Client: What is the target, and where is the site?

Consultant: It is a RelE/ParE family toxin from a type II toxin-antitoxin system in Gammaproteobacteria. The site spans an N-terminal strand and neighbouring helices, mixing hydrophobic and positively charged side chains.

Client: Here is the target sequence: MKNVKFYLRGHARTDIAKIRQYTIKEWGHNQWDKYKVALFKKLQSLANNPHMGANIEEVSSNAFRFPINNHVIYYAKREDTIVFVGV

And the starting minibinder: NKLVKLLSENVDDLIDAAERYSENQEAIMELQVLEADFKQQKDNKTKRQILEEIANIVIKEIKSAEENGQTRLAKIYKKMLSVVAKLYKEVQ

Folding the sequences together gives this model.
């Protein structure tokens, strides 16, 4: 079983960076360490099975969104790779 | 800032190189976040802490990449570590 490649675009990177700083400030670095592991697993799961999210047909057949807690993960299929564009 | 631009380019080079090595995605995702976090911070203490985290990850990944024969990936990480060290001196 092969994991599908994914990466973050700058917007998604800054979204997660803000969550990191907020989490560290409110609950400490250990809580961020736990959260980042859970986040990575979810991103990998979505990359491996993109149709877990809802297609955003008005954007393209390759654009998806998936709600998680108080956020929505936005991502797109690009050939053999998934690009996360918002969290 | 020229060093910050180089750091961003190193992260992009990691993404390109890692498309051939699936097992490296967690570290590279974290580095993408840390680079973005560093660029957003104004506080020197926080900037230094982020650079320390980047360095710690990169050092571990150099060792792993060399052990696994991932020469291109190791080279990019080594360039990145050099840039991080220089940035760390500037933030002091």
């Amino acid at each position: 079983m092969k994991n599908v490649k994914f990466y973050l675009r700058g917007h998604a990177r800054t979204d997660i960076a803000k969550i990191r700083q907020y989490t560290i400030k409110e609950w400490g670095h250990n809580q961020w360490d736990k959260y980042k592991v859970a986040l990575f697993k979810k991103l990998q799961s979505l990359a491996n099975n993109p149709h877990m999210g809802a297609n955003i047909e008005e954007v393209s057949s390759n654009a998806f969104r998936f709600p998680i807690n108080n956020h929505v993960i936005y991502y797109a299929k690009r050939e053999d790779t998934i690009v996360f564009v918002g969290v | 800032n020229k060093l910050v631009k180089l750091l961003s380019e190193n992260v992009d080079d990691l993404i390109d190189a890692a498309e051939r090595y699936s097992e490296n995605q967690e570290a590279i995702m974290e580095l993408q976040v840390l680079e973005a976090d560093f660029k957003q911070q104004k506080d020197n203490k926080t900037k230094r802490q982020i650079l320390e985290e980047i360095a710690n990850i990169v050092i571990k990944e150099i060792k792993s990449a060399e052990e696994n024969g991932q020469t291109r990936l190791a080279k990019i990480y080594k360039k990145m570590l050099s840039v991080v060290a220089k940035l760390y001196k500037e933030v002091q």

Consultant: Every structure and binding outcome here is computed, not measured. The best design so far serves as the parent sequence for each mutant.

Client: Is there any binding benefit from p.Ser22Gly?

Consultant: No predicted benefit, and no harm. The binder's loop residue Ser22 only grazes target Asn3, and glycine makes no lasting contact, so there seems little to lose.

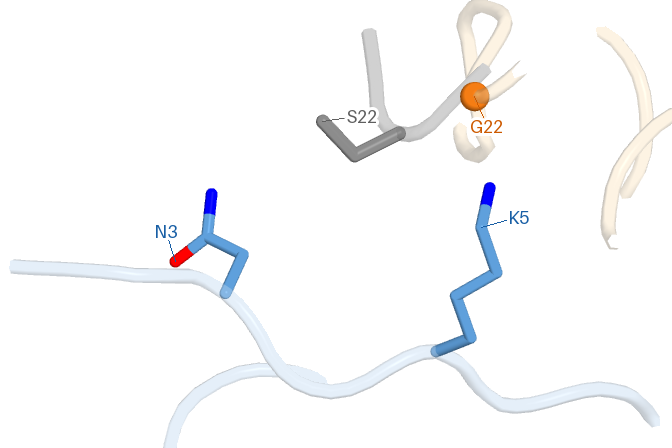
p.Ser22Gly near target Asn3 and Lys5, with the old side chain gray, the new orange and target residues blue. These views use one predicted model apiece and draw its polar contacts as dashes; the text goes by what most predictions agree on, which may be fewer bonds.

Client: Does p.Ala18Gly + p.Gln32Met leave affinity intact?

Consultant: No, predicted affinity drops sharply. In the binder's first helix, position 18 loses its backbone hydrogen bond to target Lys5. In the second, Met32 still lies against target Leu8 and Arg13 but lacks glutamine's hydrogen bonds to them. Binder Gln25 also loses contacts. Glycine may loosen the helix too, but neither mutation is isolated.

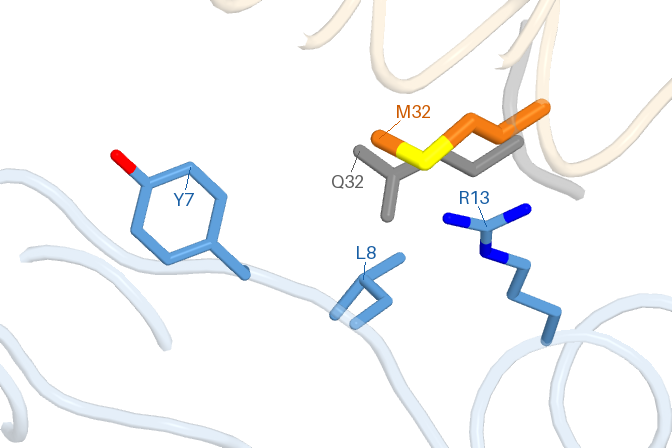
p.Gln32Met with target Tyr7, Leu8 and Arg13.

Client: How does p.Met29Phe + p.Gln40Leu stack up against the parent sequence?

Consultant: Ahead of it in predicted binding, so it becomes the parent sequence. Both sit in the second helix. Binder Phe29 keeps methionine's contacts with target Leu8 and Phe40, gives up Phe6, and reaches Leu39 and Leu43. The ring plausibly fills this hydrophobic patch better. Binder Leu40 keeps target Thr14 and adds Lys18, whose long carbon chain suits leucine.

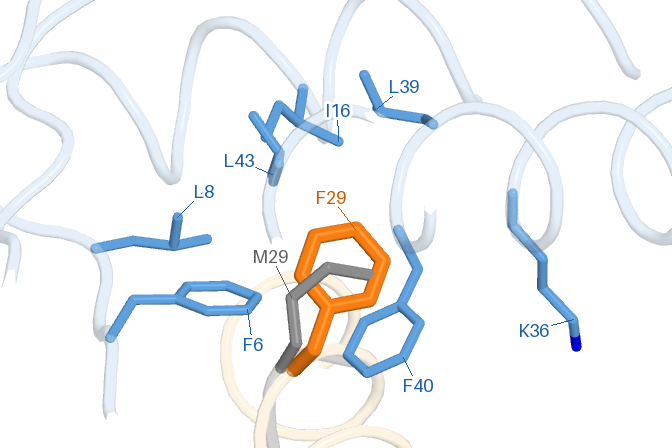
p.Met29Phe among target Phe6, Leu8, Leu39, Phe40 and Leu43.

Client: Is p.Tyr21Gln + p.Phe29Met going to bind worse?

Consultant: Yes, far worse in the prediction. Binder Met29 returns to target Phe6 and loses Leu39 and Leu43. Binder Tyr21 rests along target Asn3, Val4 and Lys5, whereas glutamine offers only a backbone hydrogen bond to Lys5. Losing either ring could be responsible.

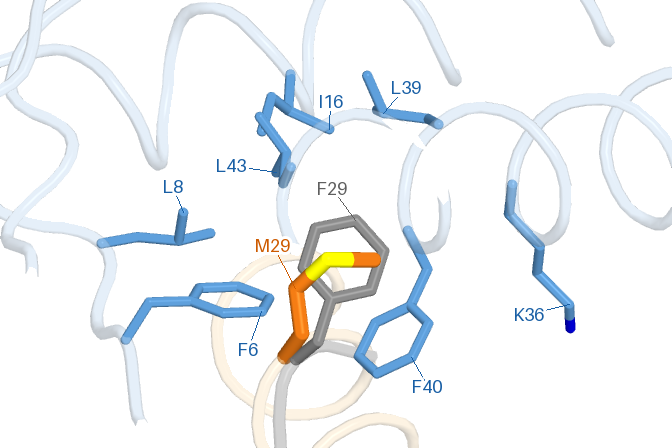
p.Phe29Met among target Phe6, Leu8, Leu39, Phe40 and Leu43.

Client: Does binding gain anything from p.Glu26Gln?

Consultant: Neither gain nor harm is predicted. Both side chains lean on target Phe40 from the second helix, so the charge appears dispensable.

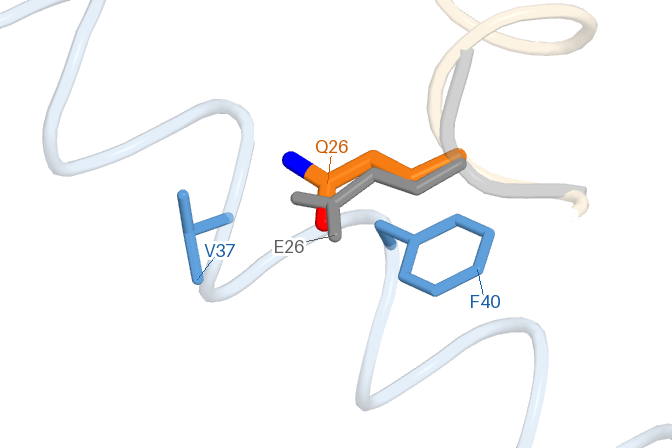
p.Glu26Gln beside target Val37 and Phe40.

Client: Does affinity survive p.Ala18Leu + p.Leu34Glu?

Consultant: No, predicted affinity falls steeply, and the mutant has no reliable placement on the target. In the parent sequence, Ala18 sits near target Lys5 and Leu34 lies against target Arg20. Crowding at the former or lost hydrophobic contact at the latter is possible, but there are no trustworthy new contacts to check.

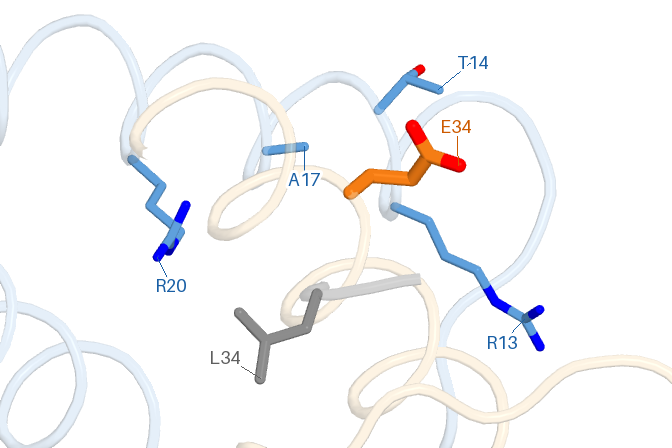
p.Leu34Glu, laid onto the parent sequence's pose, near target Arg13, Ala17 and Arg20.

Client: How does p.Asp12Asn compare?

Consultant: Roughly level in predicted binding. The first-helix salt bridge from binder Asp12 to target Arg13 becomes a hydrogen bond, which apparently suffices.

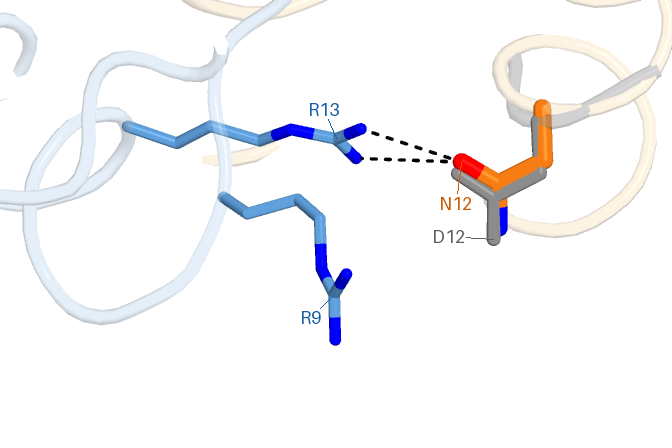
p.Asp12Asn with target Arg9 and Arg13.

Client: Will p.Leu40Ser bind worse?

Consultant: Yes, it is predicted to. Serine gains a hydrogen bond to target Gln21 but loses leucine's packing against target Thr14 and Lys18. This single mutation suggests that nonpolar coverage is worth more here than that bond.

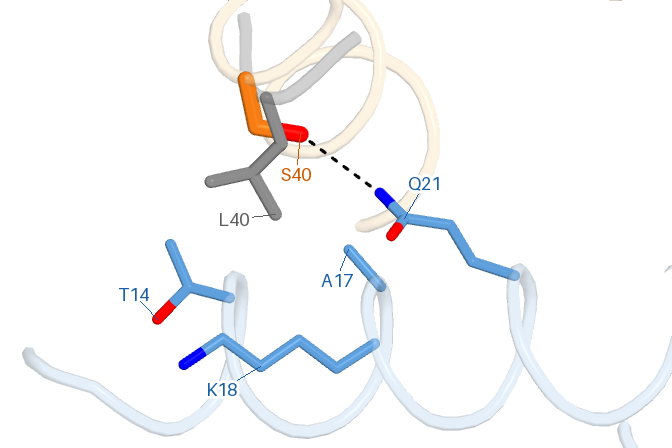
p.Leu40Ser with target Thr14, Lys18 and Gln21.

Client: Any benefit from p.Lys79Glu?

Consultant: Yes, a predicted benefit, and it joins Phe29 and Leu40 in the parent sequence. Neither side chain at this fourth-helix position stays in touch with the target, but contacts shift elsewhere. Binder Asp16 replaces Asp12 in the salt bridge to target Arg13. Binder Glu19 takes over target Tyr7 from binder Ile15 and pairs with target Arg9, while binder Gln32 loses its hydrogen bond to target Leu8. Extra negative charge may suit this basic site, though no direct contact explains the gain.

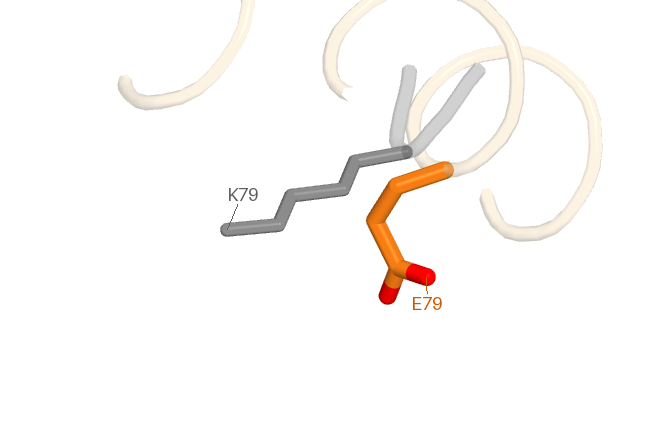
p.Lys79Glu, with no target residue close enough to draw.

Client: Is affinity preserved with p.Ser8Lys + p.Glu26Gln?

Consultant: Yes, predicted affinity is intact. Binder position 8, in the first helix, stays clear of the target, and Gln26 again keeps the contact with target Phe40. Added positive charge is evidently not always costly.

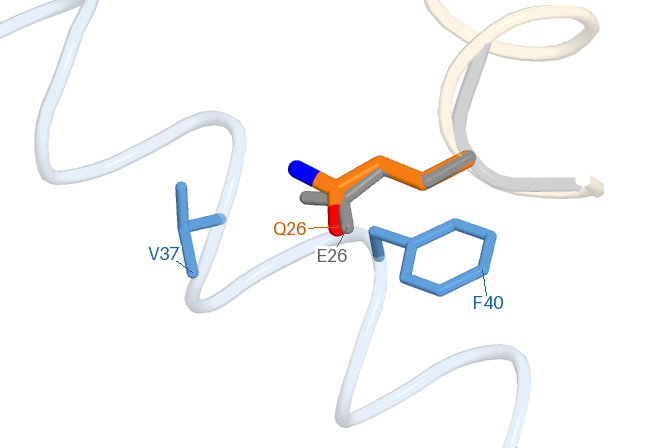
p.Glu26Gln beside target Val37 and Phe40.

Client: Where does p.Glu19Arg + p.Ala36Phe stand against the parent sequence?

Consultant: Behind it in modelled binding. Binder Arg19 keeps glutamate's contacts with target Lys5 and Tyr7 but loses the salt bridge to target Arg9, which it would tend to repel. Binder Phe36, like alanine, touches only target Arg13, and that arginine loses its contacts with binder Asp16 and Gln32. Lost charge pairing is a plausible cause, though the ring may contribute.

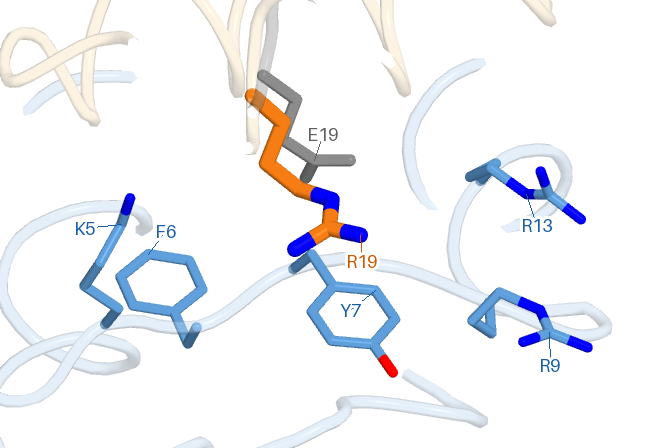
p.Glu19Arg with target Lys5, Tyr7, Arg9 and Arg13.

Client: Is p.Glu26Ala going to bind worse?

Consultant: No, about equally in the prediction. Even alanine touches target Phe40, so side-chain length seems to matter as little as charge here.

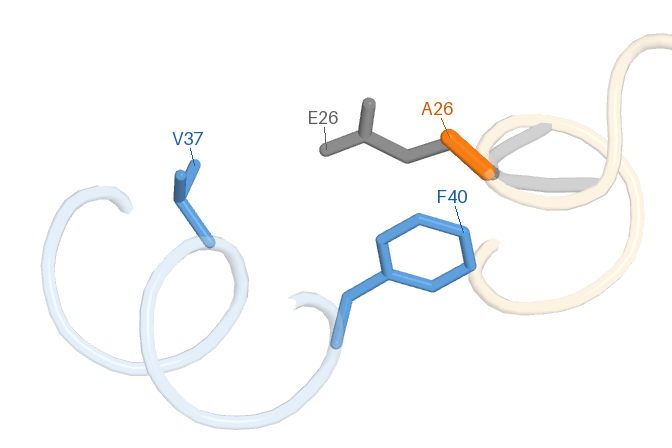
p.Glu26Ala beside target Val37 and Phe40.

Client: Does p.Asp37Glu + p.Leu40Phe help binding?

Consultant: It is predicted neither to help nor to hurt. At binder position 37, in the second helix, glutamate keeps the salt bridge to target Arg20 and still touches target Gln21, but loses the hydrogen bond to it and the contact with target Ala17. The binder's new Phe40 covers target Thr14, Lys18 and also Ala17. Keeping an acid and a hydrophobe may be enough, or their effects may cancel.

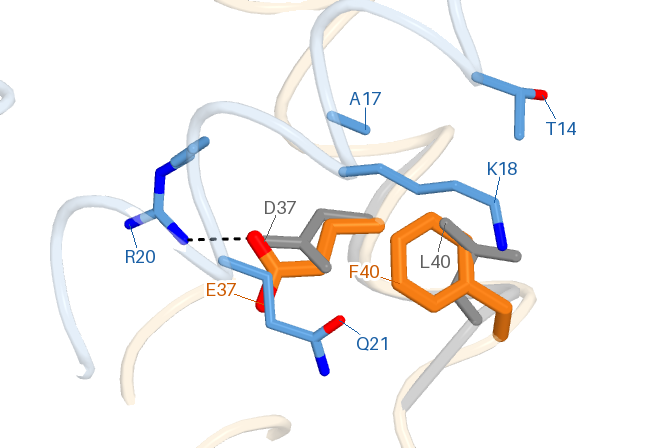
p.Asp37Glu + p.Leu40Phe with target Thr14, Ala17, Lys18, Arg20 and Gln21.

Client: Does p.Asp16Leu + p.Leu40Tyr leave affinity intact?

Consultant: No, a large drop is predicted. Binder Leu16 gives up aspartate's salt bridge to target Arg13 and finds no replacement, while binder Tyr40 keeps target Lys18 but loses Thr14. The bridge from binder Glu19 to target Arg9 also goes, as does the hydrogen bond from binder Gln25 to target Gln44. Either mutation could drive these wider losses.

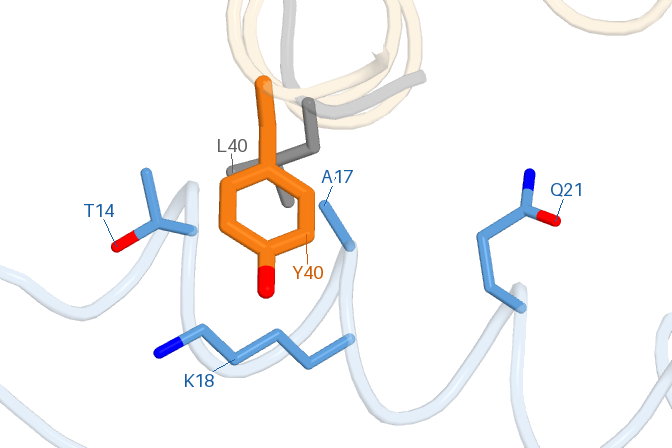
p.Leu40Tyr with target Thr14, Ala17 and Lys18.

Client: How does p.Gln32Arg + p.Asp37Phe stack up?

Consultant: Far behind in predicted binding, with no dependable bound arrangement. In the parent sequence, Gln32 lies against target Arg13, and Asp37 pairs with target Arg20 and hydrogen-bonds to target Gln21. Putting an arginine beside one target arginine and removing the other's acidic partner could each do damage.

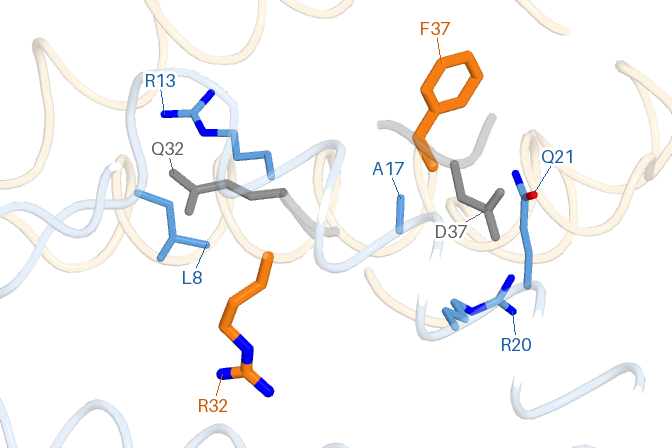
p.Gln32Arg + p.Asp37Phe, laid onto the parent sequence's pose, near target Arg13, Arg20 and Gln21.

Client: Will p.Glu19Leu + p.Asn24Asp bind worse?

Consultant: Yes, weaker binding is predicted. Binder Leu19 keeps the backbone hydrogen bond to target Lys5 and the packing on target Tyr7, but cannot pair with target Arg9. The binder's loop position 24 makes no lasting contact either way. Both replacements of Glu19 lose that bridge and fare worse, which points to the acid, although neither comes alone.

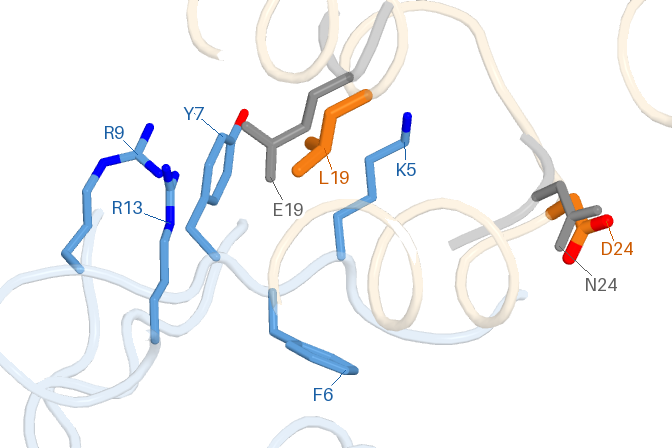
p.Glu19Leu with target Lys5, Tyr7 and Arg9.

Client: Which design is best overall?

Consultant: The one carrying p.Met29Phe + p.Gln40Leu + p.Lys79Glu. It is predicted to bind far better than the start, with a confidently modelled interface.

Its sequence is: NKLVKLLSENVDDLIDAAERYSENQEAIFELQVLEADFKLQKDNKTKRQILEEIANIVIKEIKSAEENGQTRLAKIYKEMLSVVAKLYKEVQ

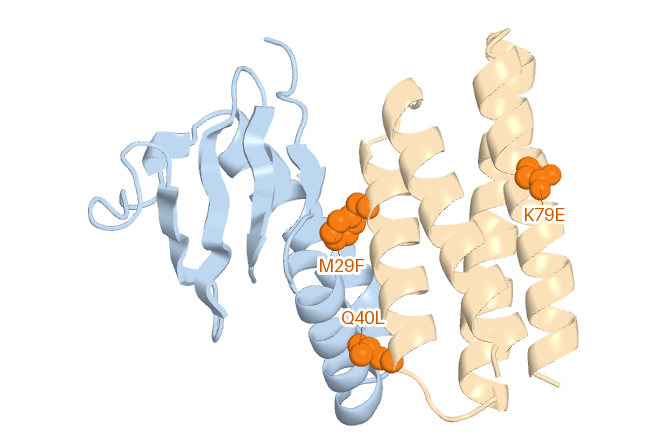
The final complex, target pale blue and binder pale orange, with side chains that differ from the start as orange spheres.

Client: So what does this target want from a binder?

Consultant: The predictions favor a hydrophobic centre flanked by acids. On the binder's second helix, Phe29 fills the patch formed by target Leu8, Ile16, Leu39, Phe40 and Leu43, and leucine or perhaps phenylalanine at position 40 covers target Thr14 and Lys18. Binder Gln25 hydrogen-bonds to target Gln44 and the Phe6 backbone, though it is never varied.

Binder Asp16 pairs with target Arg13, Glu19 with Arg9, Glu30 with Lys36, and Asp37 and Glu53 with Arg20. Away from the interface, glutamate is favored over lysine at binder position 79, while positions 8, 12, 22 and 26 tolerate the changes tried.

The predictions disfavor serine at binder position 40. With less certainty, because those mutations come in pairs, they also argue against removing the acids at binder positions 16, 19 and 37, or disturbing binder Ala18, Tyr21, Gln32 and Leu34.